# Antibody recognition of YabP

The target is the clostridial sporulation protein YabP, or possibly one domain of it: MEEKTQTVTIEQQKKITMTSVESVDSFSTQQITLTVEGGRAVITGDALKIVNFSKTNGNFAAEGKISGLKYLGKRDKLAKRLFR

The starting antibody Fv, with heavy (HC) and light (LC) chains each numbered sequentially: VH: DVQLQESGPSLVKPSQTLSLTCSVTGDSVSSNIWSWIRKFPGNRLEYMGYVDNSGSTFYNPSLKSRISITRDTSKNQYYLDLNSVTTEDTATYYCANSMLDYWGQGTLVTVSA VL: DIVLTQSPATLSVTPGNSVSLSCRASQSVGPVLHWYQQKSHESPRLLIKFASDLESGIPSRFSGSGSGTDFTLSINSVETEDFGMYFCQQAYILPSTFGGGTKLEIK

In silico complex, binder last:
């Protein structure tokens, strides 16, 4: 198997589709957080709703007013906070 | 692993405010979205609302004038306040994350004169 | 609010047999429907996400299917530990709503 490629498509700032999504971790009407290879992806917007997700094929889609997509690293664990 | 635990009184009198605490370990309250759900006698579940990572809230319209969900990020806790309770608010109350794959153990709250 | 209707209300089955539980939505919820098991004195346990995605740690005898308005939870070869309540939940449109439940009991 060759390296998996993630594709992101944003249509008219109203729909976002993404491939290679490993999980949906949280969602509200203003933010959806996903696990992807290498960390997290955060979709921001308004009136967001998830319209498709399958863990089996990694296909994800959401609709609403899309204002941003940001890739972040892996989340801090509670134990890491104890060193600050 | 994320763990949630409800705490608060098990008995509340009508017209009082029901106040519950959810203590979260294994995740930060400030970086996730957290929910309250209740189960009435007779196995009916109701989604009450959430507080998101920015502190914004959603409340079920059936409760909107009576419900408040808040958080304290320094204690890693979030809270439910339900005002002006009646006997019809008797239920088991659960805290959970937004995807409802992590639930607290639940706490029975009885509203009785 | 989106109404989820679960049927049957009670399902009596001999262990080893297979069963299907129905959840019907009053309007389309796409694939954004989840299934939970709840045993007496326990919290709900997520079984299936997004109509068909088996949650980690759930036995493979559980499966889900459907999209839109008609959804099915299937249990292949029911075991004694499977008896309890089963709920469906839509998370497509706020407020999220739950079905009335199906009680799975020993025949």
């Amino acid at each position: 198997m060759e390296e998996k490629t993630q594709t992101v498509t944003i249509e008219q700032q109203k729909k976002i589709t993404m491939t290679s999504v490993e999980s949906v971790d949280s969602f509200s009407t203003q933010q959806i957080t996903l696990t992807v290879e290498g960390g997290r992806a955060v979709i921001t917007g308004d009136a967001l709703k998830i319209v498709n997700f399958s863990k089996t094929n990694g296909n994800f889609a959401a609709e609403g007013k899309i204002s941003g997509l940001k890739y972040l690293g892996k989340r801090d664990k509670l134990a890491k906070r104890l060193f600050r | 692993d994320v763990q949630l635990q409800e705490s608060g009184p098990s008995l509340v009198k009508p017209s009082q405010t029901l106040s519950l605490t959810c203590s979260v370990t294994g995740d930060s309250v400030s970086s996730n979205i957290w929910s309250w759900i209740r189960k009435f006698p007779g196995n009916r579940l109701e989604y009450m609302g959430y507080v998101d990572n920015s502190g914004s809230t959603f409340y079920n319209p059936s409760l909107k004038s009576r419900i408040s969900i808040t958080r304290d990020t320094s204690k890693n806790q979030y809270y439910l306040d339900l005002n002006s309770v009646t006997t019809e608010d008797t239920a088991t109350y659960y805290c959970a994350n937004s995807m409802l794959d992590y639930w607290g153990q639940g706490t029975l709250v009885t509203v009785s004169a | 609010d989106i109404v989820l209707t679960q049927s049957p209300a009670t399902l009596s089955v001999t262990p080893g047999n297979s069963v299907s539980l129905s959840c019907r939505a009053s309007q389309s919820v796409g694939p954004v429907l989840h299934w939970y098991q709840q045993k007496s004195h326990e919290s709900p346990r997520l079984l299936i996400k997004f109509a068909s995605d088996l949650e980690s740690g759930i036995p493979s005898r559980f499966s889900g299917s459907g999209s839109g308005t008609d959804f099915t939870l299937s249990i292949n070869s029911v075991e004694t530990e499977d008896f309890g309540m089963y709920f469906c939940q839509q998370a497509y449109i706020l407020p999220s709503t739950f079905g009335g439940g199906t009680k799975l009991e020993i025949k």

All structures and binding effects described here are computed, not measured in a laboratory.

## Trial 1: HC S28T and LC Y92K

HC S28, in CDR-H1, grazes target R75 and R81. LC Y92, in CDR-L3, rests against target K49 and hydrogen-bonds to it.

The variant is predicted to bind more weakly than the starting design. Its placement is uncertain, but putting a lysine beside target K49 may bring like charges together.

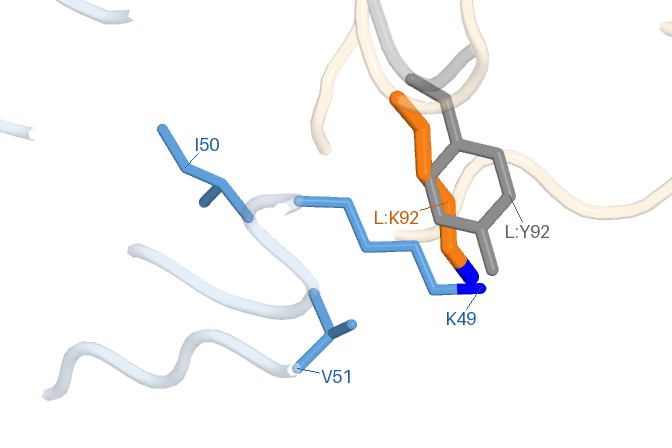
LC Y92K near target K49, I50 and V51, with the old side chain gray, the new one orange and the target blue. The close-ups each come from a single predicted structure, whose polar contacts are dashed; a bond that most other predictions lack is treated as absent in the text.

## Trial 2: HC Y50W and LC F50I/D53L

HC Y50 lies against target S28 and hydrogen-bonds to the T29 backbone. In CDR-L2, LC F50 covers target V24, I50 and F53, while LC D53 bonds to the target K55 backbone.

This is a far poorer predicted binder, with no dependable pose. Losing a hydroxyl, a carboxylate and the ring over a hydrophobic patch could each contribute.

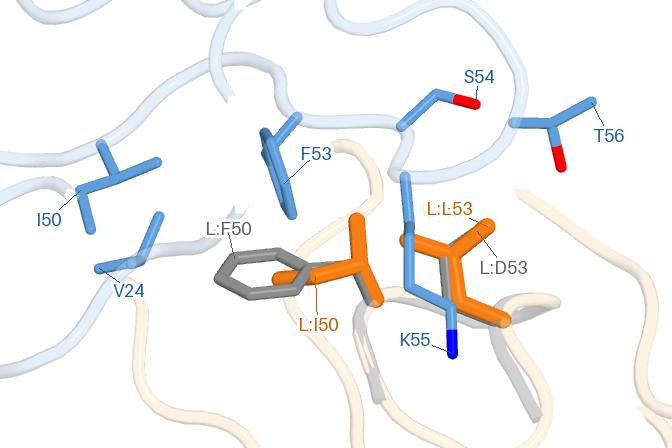
LC F50I/D53L, laid onto the earlier pose, with target V24, I50, F53 and K55.

## Trial 3: HC N53Q and LC V32F

HC N53, in CDR-H2, hydrogen-bonds to target Q31; LC V32, in CDR-L1, brushes target I50.

Predicted binding is much weaker, and the complex cannot be placed reliably. Both replacements are larger, so crowding or a misplaced amide is plausible.

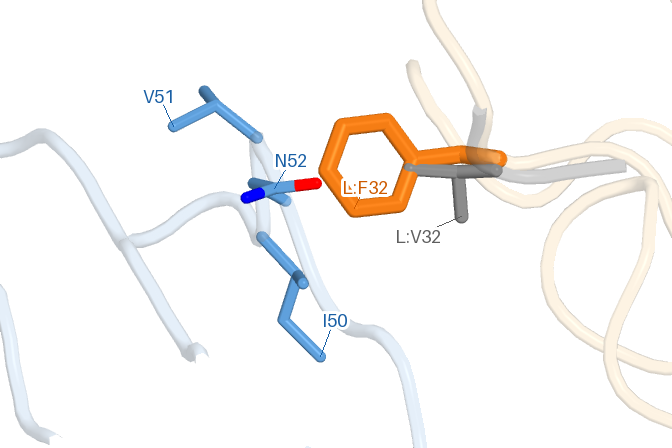
LC V32F, laid onto the earlier pose, beside target I50, V51 and N52.

## Trial 4: HC S30T/S31N and LC Y92L

HC S30 has no lasting contact, HC S31 skims target R75, and LC Y92 bonds to target K49.

The result is a poorer predicted binder, so the starting design remains the best so far. With the pose unresolved, loss of the tyrosine is only one possible cause.

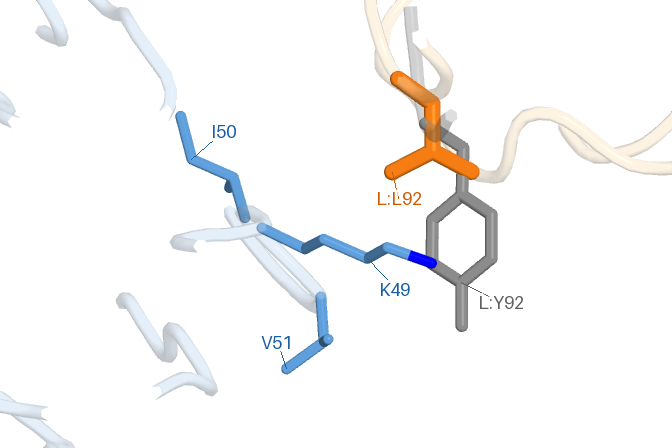
LC Y92L with target K49, I50 and V51.

## Trial 5: HC G26S/S31N and LC P31N

HC G26 makes no consistent contact, and HC S31 only just reaches target R75. LC P31, in CDR-L1, lightly touches the target strand at V51, N52 and F53.

The variant is predicted to bind much more tightly and becomes the best design so far. HC S26 stays unengaged, but HC N31 lies against target R75 and bonds to it through its own backbone. LC N31 hydrogen-bonds to target N52 and the F53 backbone. Unlike proline, asparagine donates hydrogen bonds, which probably suits this exposed strand, though credit cannot be divided among the changes.

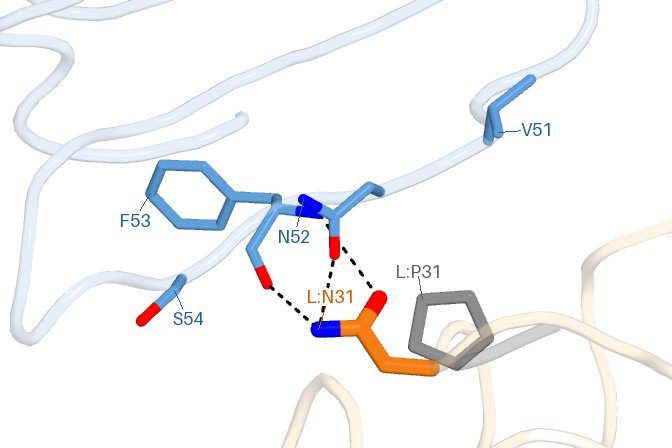
LC P31N beside target V51, N52, F53 and S54.

## Trial 6: HC N32D and LC G30Y

HC N32 has no regular partner, and LC G30 sits at the fringe of target V51.

Together the changes give a better predicted binder, and both are kept. LC Y30 settles against target V51, while HC D32 grazes target D25 and S26; HC I33 loses contact with that serine. Covering the valine with a ring is a plausible, but unisolated, source of the gain.

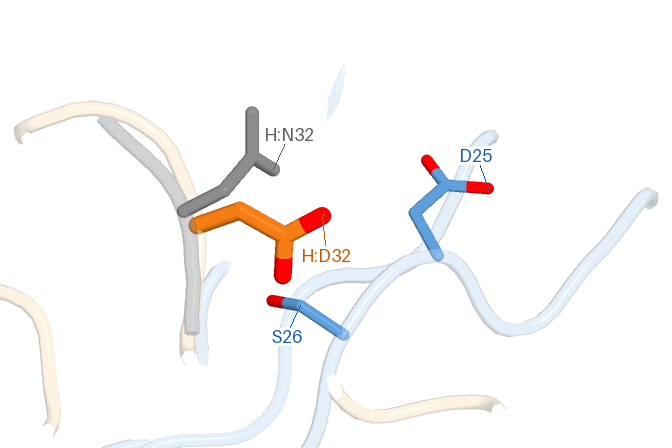
HC N32D near target D25 and S26.

## Trial 7: HC M99L and LC L54F

HC M99, in CDR-H3, leans on target V24 and S26. LC L54, in CDR-L2, has no persistent contact.

This variant is predicted to bind more weakly than the best design so far. HC L99 keeps those partners and adds target D25, while LC F54 stays unengaged. The contacts do not explain the loss.

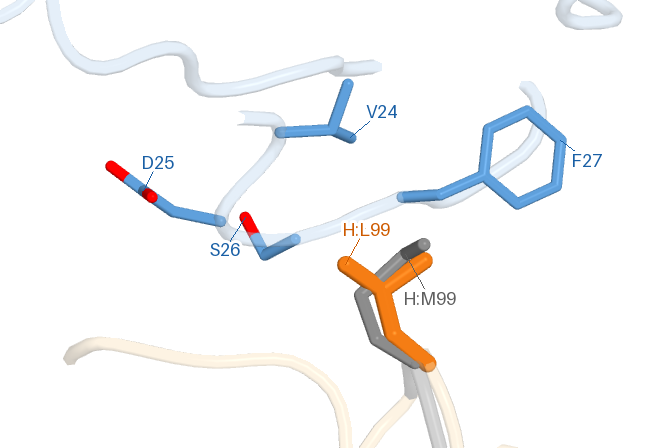
HC M99L with target V24, D25, S26 and F27.

## Trial 8: LC L54Y/Y92Q

LC L54 stays off the target, and LC Y92 now rests on target K49 without its original hydrogen bond.

A far poorer predicted binder results. LC Q92 only brushes target F27, K49 and I50, and LC D53 loses contact with target S54. Glutamine may cover the lysine's hydrocarbon stem less well, although LC Y54 could act indirectly despite lacking a partner.

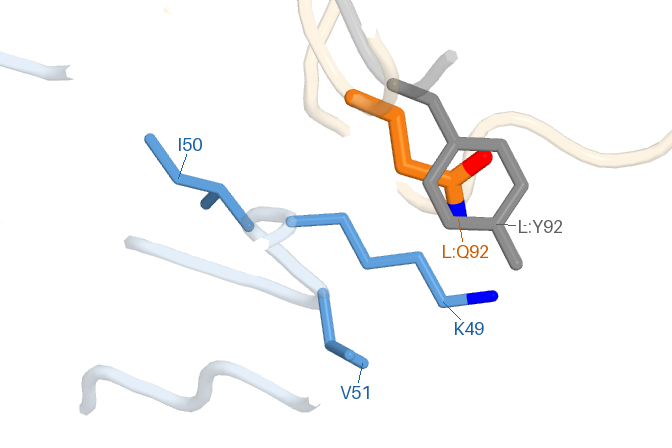
LC Y92Q beside target K49, I50 and V51.

## Trial 9: HC S56N and LC N31P/Y92L

HC S56, in CDR-H2, grazes target Q30. LC N31 bonds to target N52 and F53, and LC Y92 lies against target K49.

The combination is predicted to bind far more weakly. HC N56 bonds to target Q30, HC N53 bonds to target Q31, and LC L92 still meets target K49. However, LC P31 touches target V51 and N52 without hydrogen bonds, HC S98 loses its bond to the target F27 backbone, and LC V32 and D53 lose packing. These losses probably outweigh the gains.

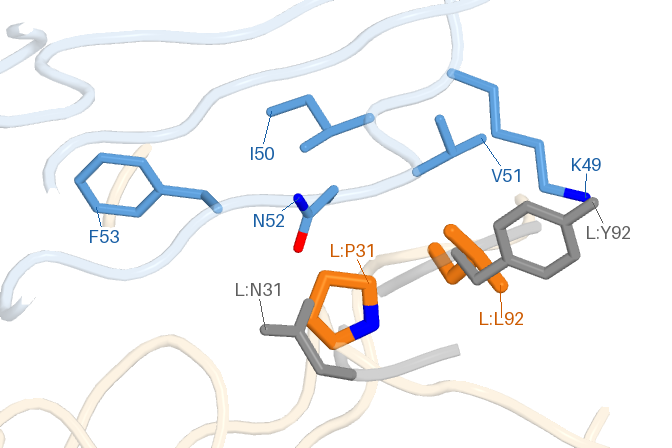
LC N31P/Y92L along target K49 through F53.

## Trial 10: HC N53G/M99V and LC Y92L

HC N53 now only skims target Q31. HC M99 contacts target V24 and S26, and LC Y92 contacts target K49.

Predicted binding weakens sharply, and no trustworthy pose emerges. Every replacement is smaller, which may leave gaps across the interface.

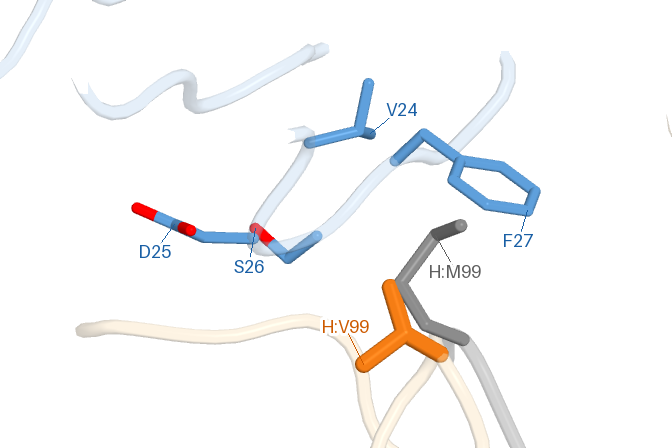
HC M99V near target V24, D25, S26 and F27.

## Trial 11: HC N31D and LC Y30K/Y92A

HC N31 hydrogen-bonds to target R75, while LC Y30 and Y92 cover target V51 and K49, respectively.

This is a much poorer predicted binder whose placement is uncertain. Aspartate could pair with the arginine, but removing both rings may cost more than such pairing returns.

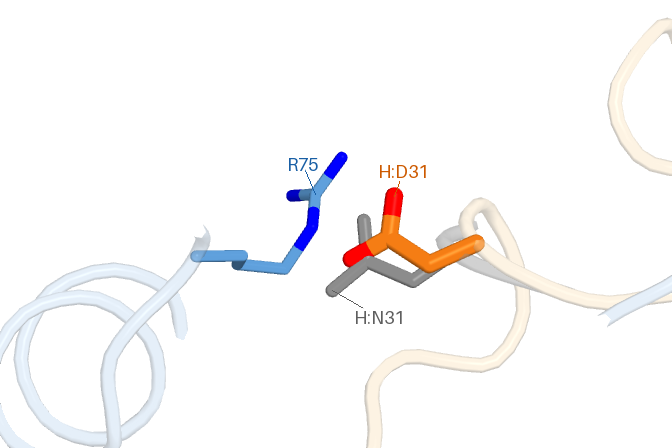
HC N31D, laid onto the earlier pose, beside target R75.

## Trial 12: HC I33T/S56N

HC I33, in CDR-H1, presses against target F27 and S28; HC S56 makes slight contact with target Q30.

The variant is predicted to bind more tightly and becomes the best design so far. HC T33 hydrogen-bonds to the target F27 backbone, and HC N56 to target Q30. Nearby, HC D52 and N53 gain bonds to target S28 and Q31, respectively. This polar stretch seems to favor compact hydrogen-bonding partners, though neither change is tested alone.

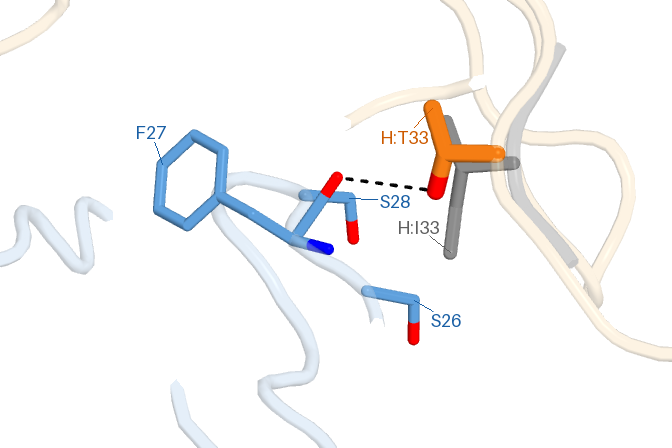
HC I33T with target S26, F27 and S28.

## Trial 13: LC N31D/L54Y

LC N31 bonds to target N52 and the F53 backbone; LC L54 has no stable partner.

The pair is predicted to bind much more weakly, even though HC D27 regains a salt bridge with target R75. LC D31 keeps the backbone bond but loses the one to target N52, perhaps because a carboxylate cannot donate as an amide does. LC Y54 makes no lasting contact, yet may also contribute.

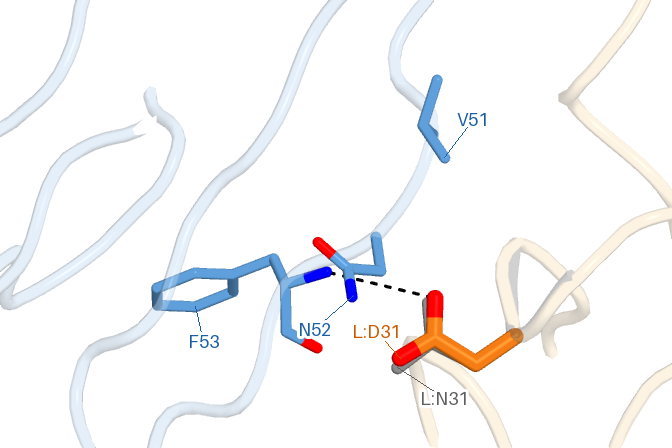
LC N31D beside target V51, N52 and F53.

## Trial 14: HC D27G and LC D53N/Y92W

HC D27 has no sustained contact in the best design so far. LC D53 touches target S54 and bonds to the K55 backbone, while LC Y92 meets target K49.

The outcome is a far poorer predicted binder with a shifted pose. HC G27 remains unengaged, and LC N53 keeps the backbone bond but leaves target S54. LC W92 spreads over target K49, I50 and V51 as LC V32 loses target I50. The larger ring may displace its neighbors, and removing negative charge near target K55 may also hurt.

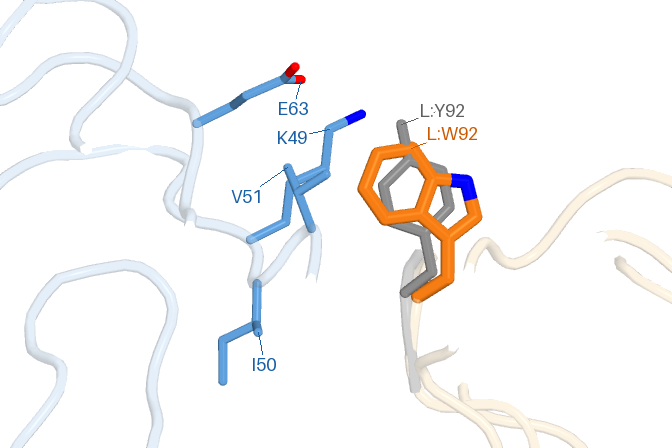
LC Y92W with target K49, I50, V51 and E63.

## Trial 15: HC S28Y and LC F50I/Y92F

HC S28 lacks a steady partner. LC F50 spans target V24, I50 and F53, and LC Y92 rests on target K49.

Binding is predicted to be far weaker. HC Y28 reaches target K77 and L78, and LC F92 touches target K49 and V51, but LC I50 retains only target F53. HC M99, LC N31 and LC V32 also lose packing. New peripheral contacts apparently cannot compensate for a loosened hydrophobic center.

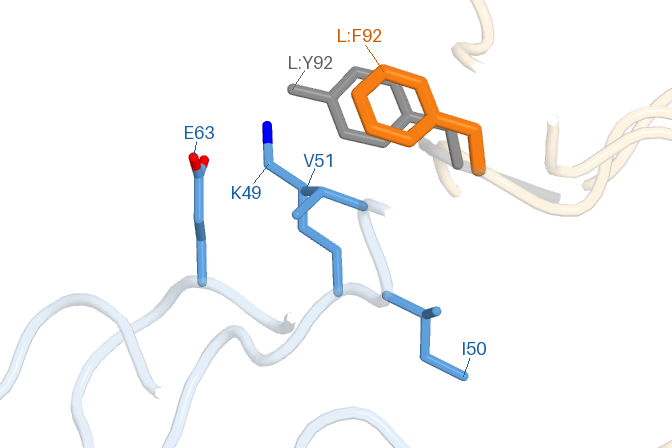
LC Y92F with target K49, I50, V51 and E63.

## What YabP wants from a binder

The best design overall comes from trial 12 and carries HC G26S/S31N/N32D/I33T/S56N and LC G30Y/P31N. It is a far better predicted binder than the start, with a confidently modelled interface.

Its sequence is: VH: DVQLQESGPSLVKPSQTLSLTCSVTSDSVSNDTWSWIRKFPGNRLEYMGYVDNSGNTFYNPSLKSRISITRDTSKNQYYLDLNSVTTEDTATYYCANSMLDYWGQGTLVTVSA VL: DIVLTQSPATLSVTPGNSVSLSCRASQSVYNVLHWYQQKSHESPRLLIKFASDLESGIPSRFSGSGSGTDFTLSINSVETEDFGMYFCQQAYILPSTFGGGTKLEIK

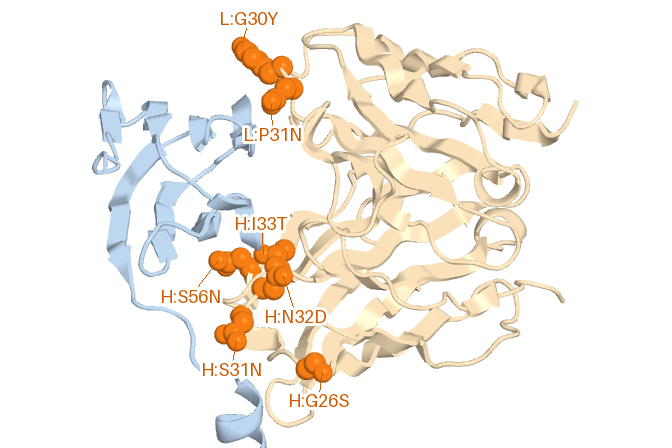
The final complex, with the target pale blue, the binder pale orange and side chains that differ from the start as orange spheres.

Along target F27 to Q31, the predictions favor hydrogen-bonding side chains: HC T33 and S98 for the F27 backbone, HC Y50 and D52 for S28 and T29, and HC N56 and N53 for Q30 and Q31. HC N31 engages target R75.

Over target V24, I50, V51 and F53, they favor hydrophobic cover from HC M99 and LC F50, V32 and Y30. Beside this patch, the preferred partners are a neutral amide at LC 31 for target N52 and the F53 backbone, aspartate at LC 53 for target K55, and tyrosine at LC 92 for target K49.

The predictions discourage replacing LC Y92, trading LC F50 for isoleucine, changing LC N31 to proline or aspartate, and putting an aromatic at LC 54. Because every trial combines changes, these preferences are inferred from groups and are not established for single residues.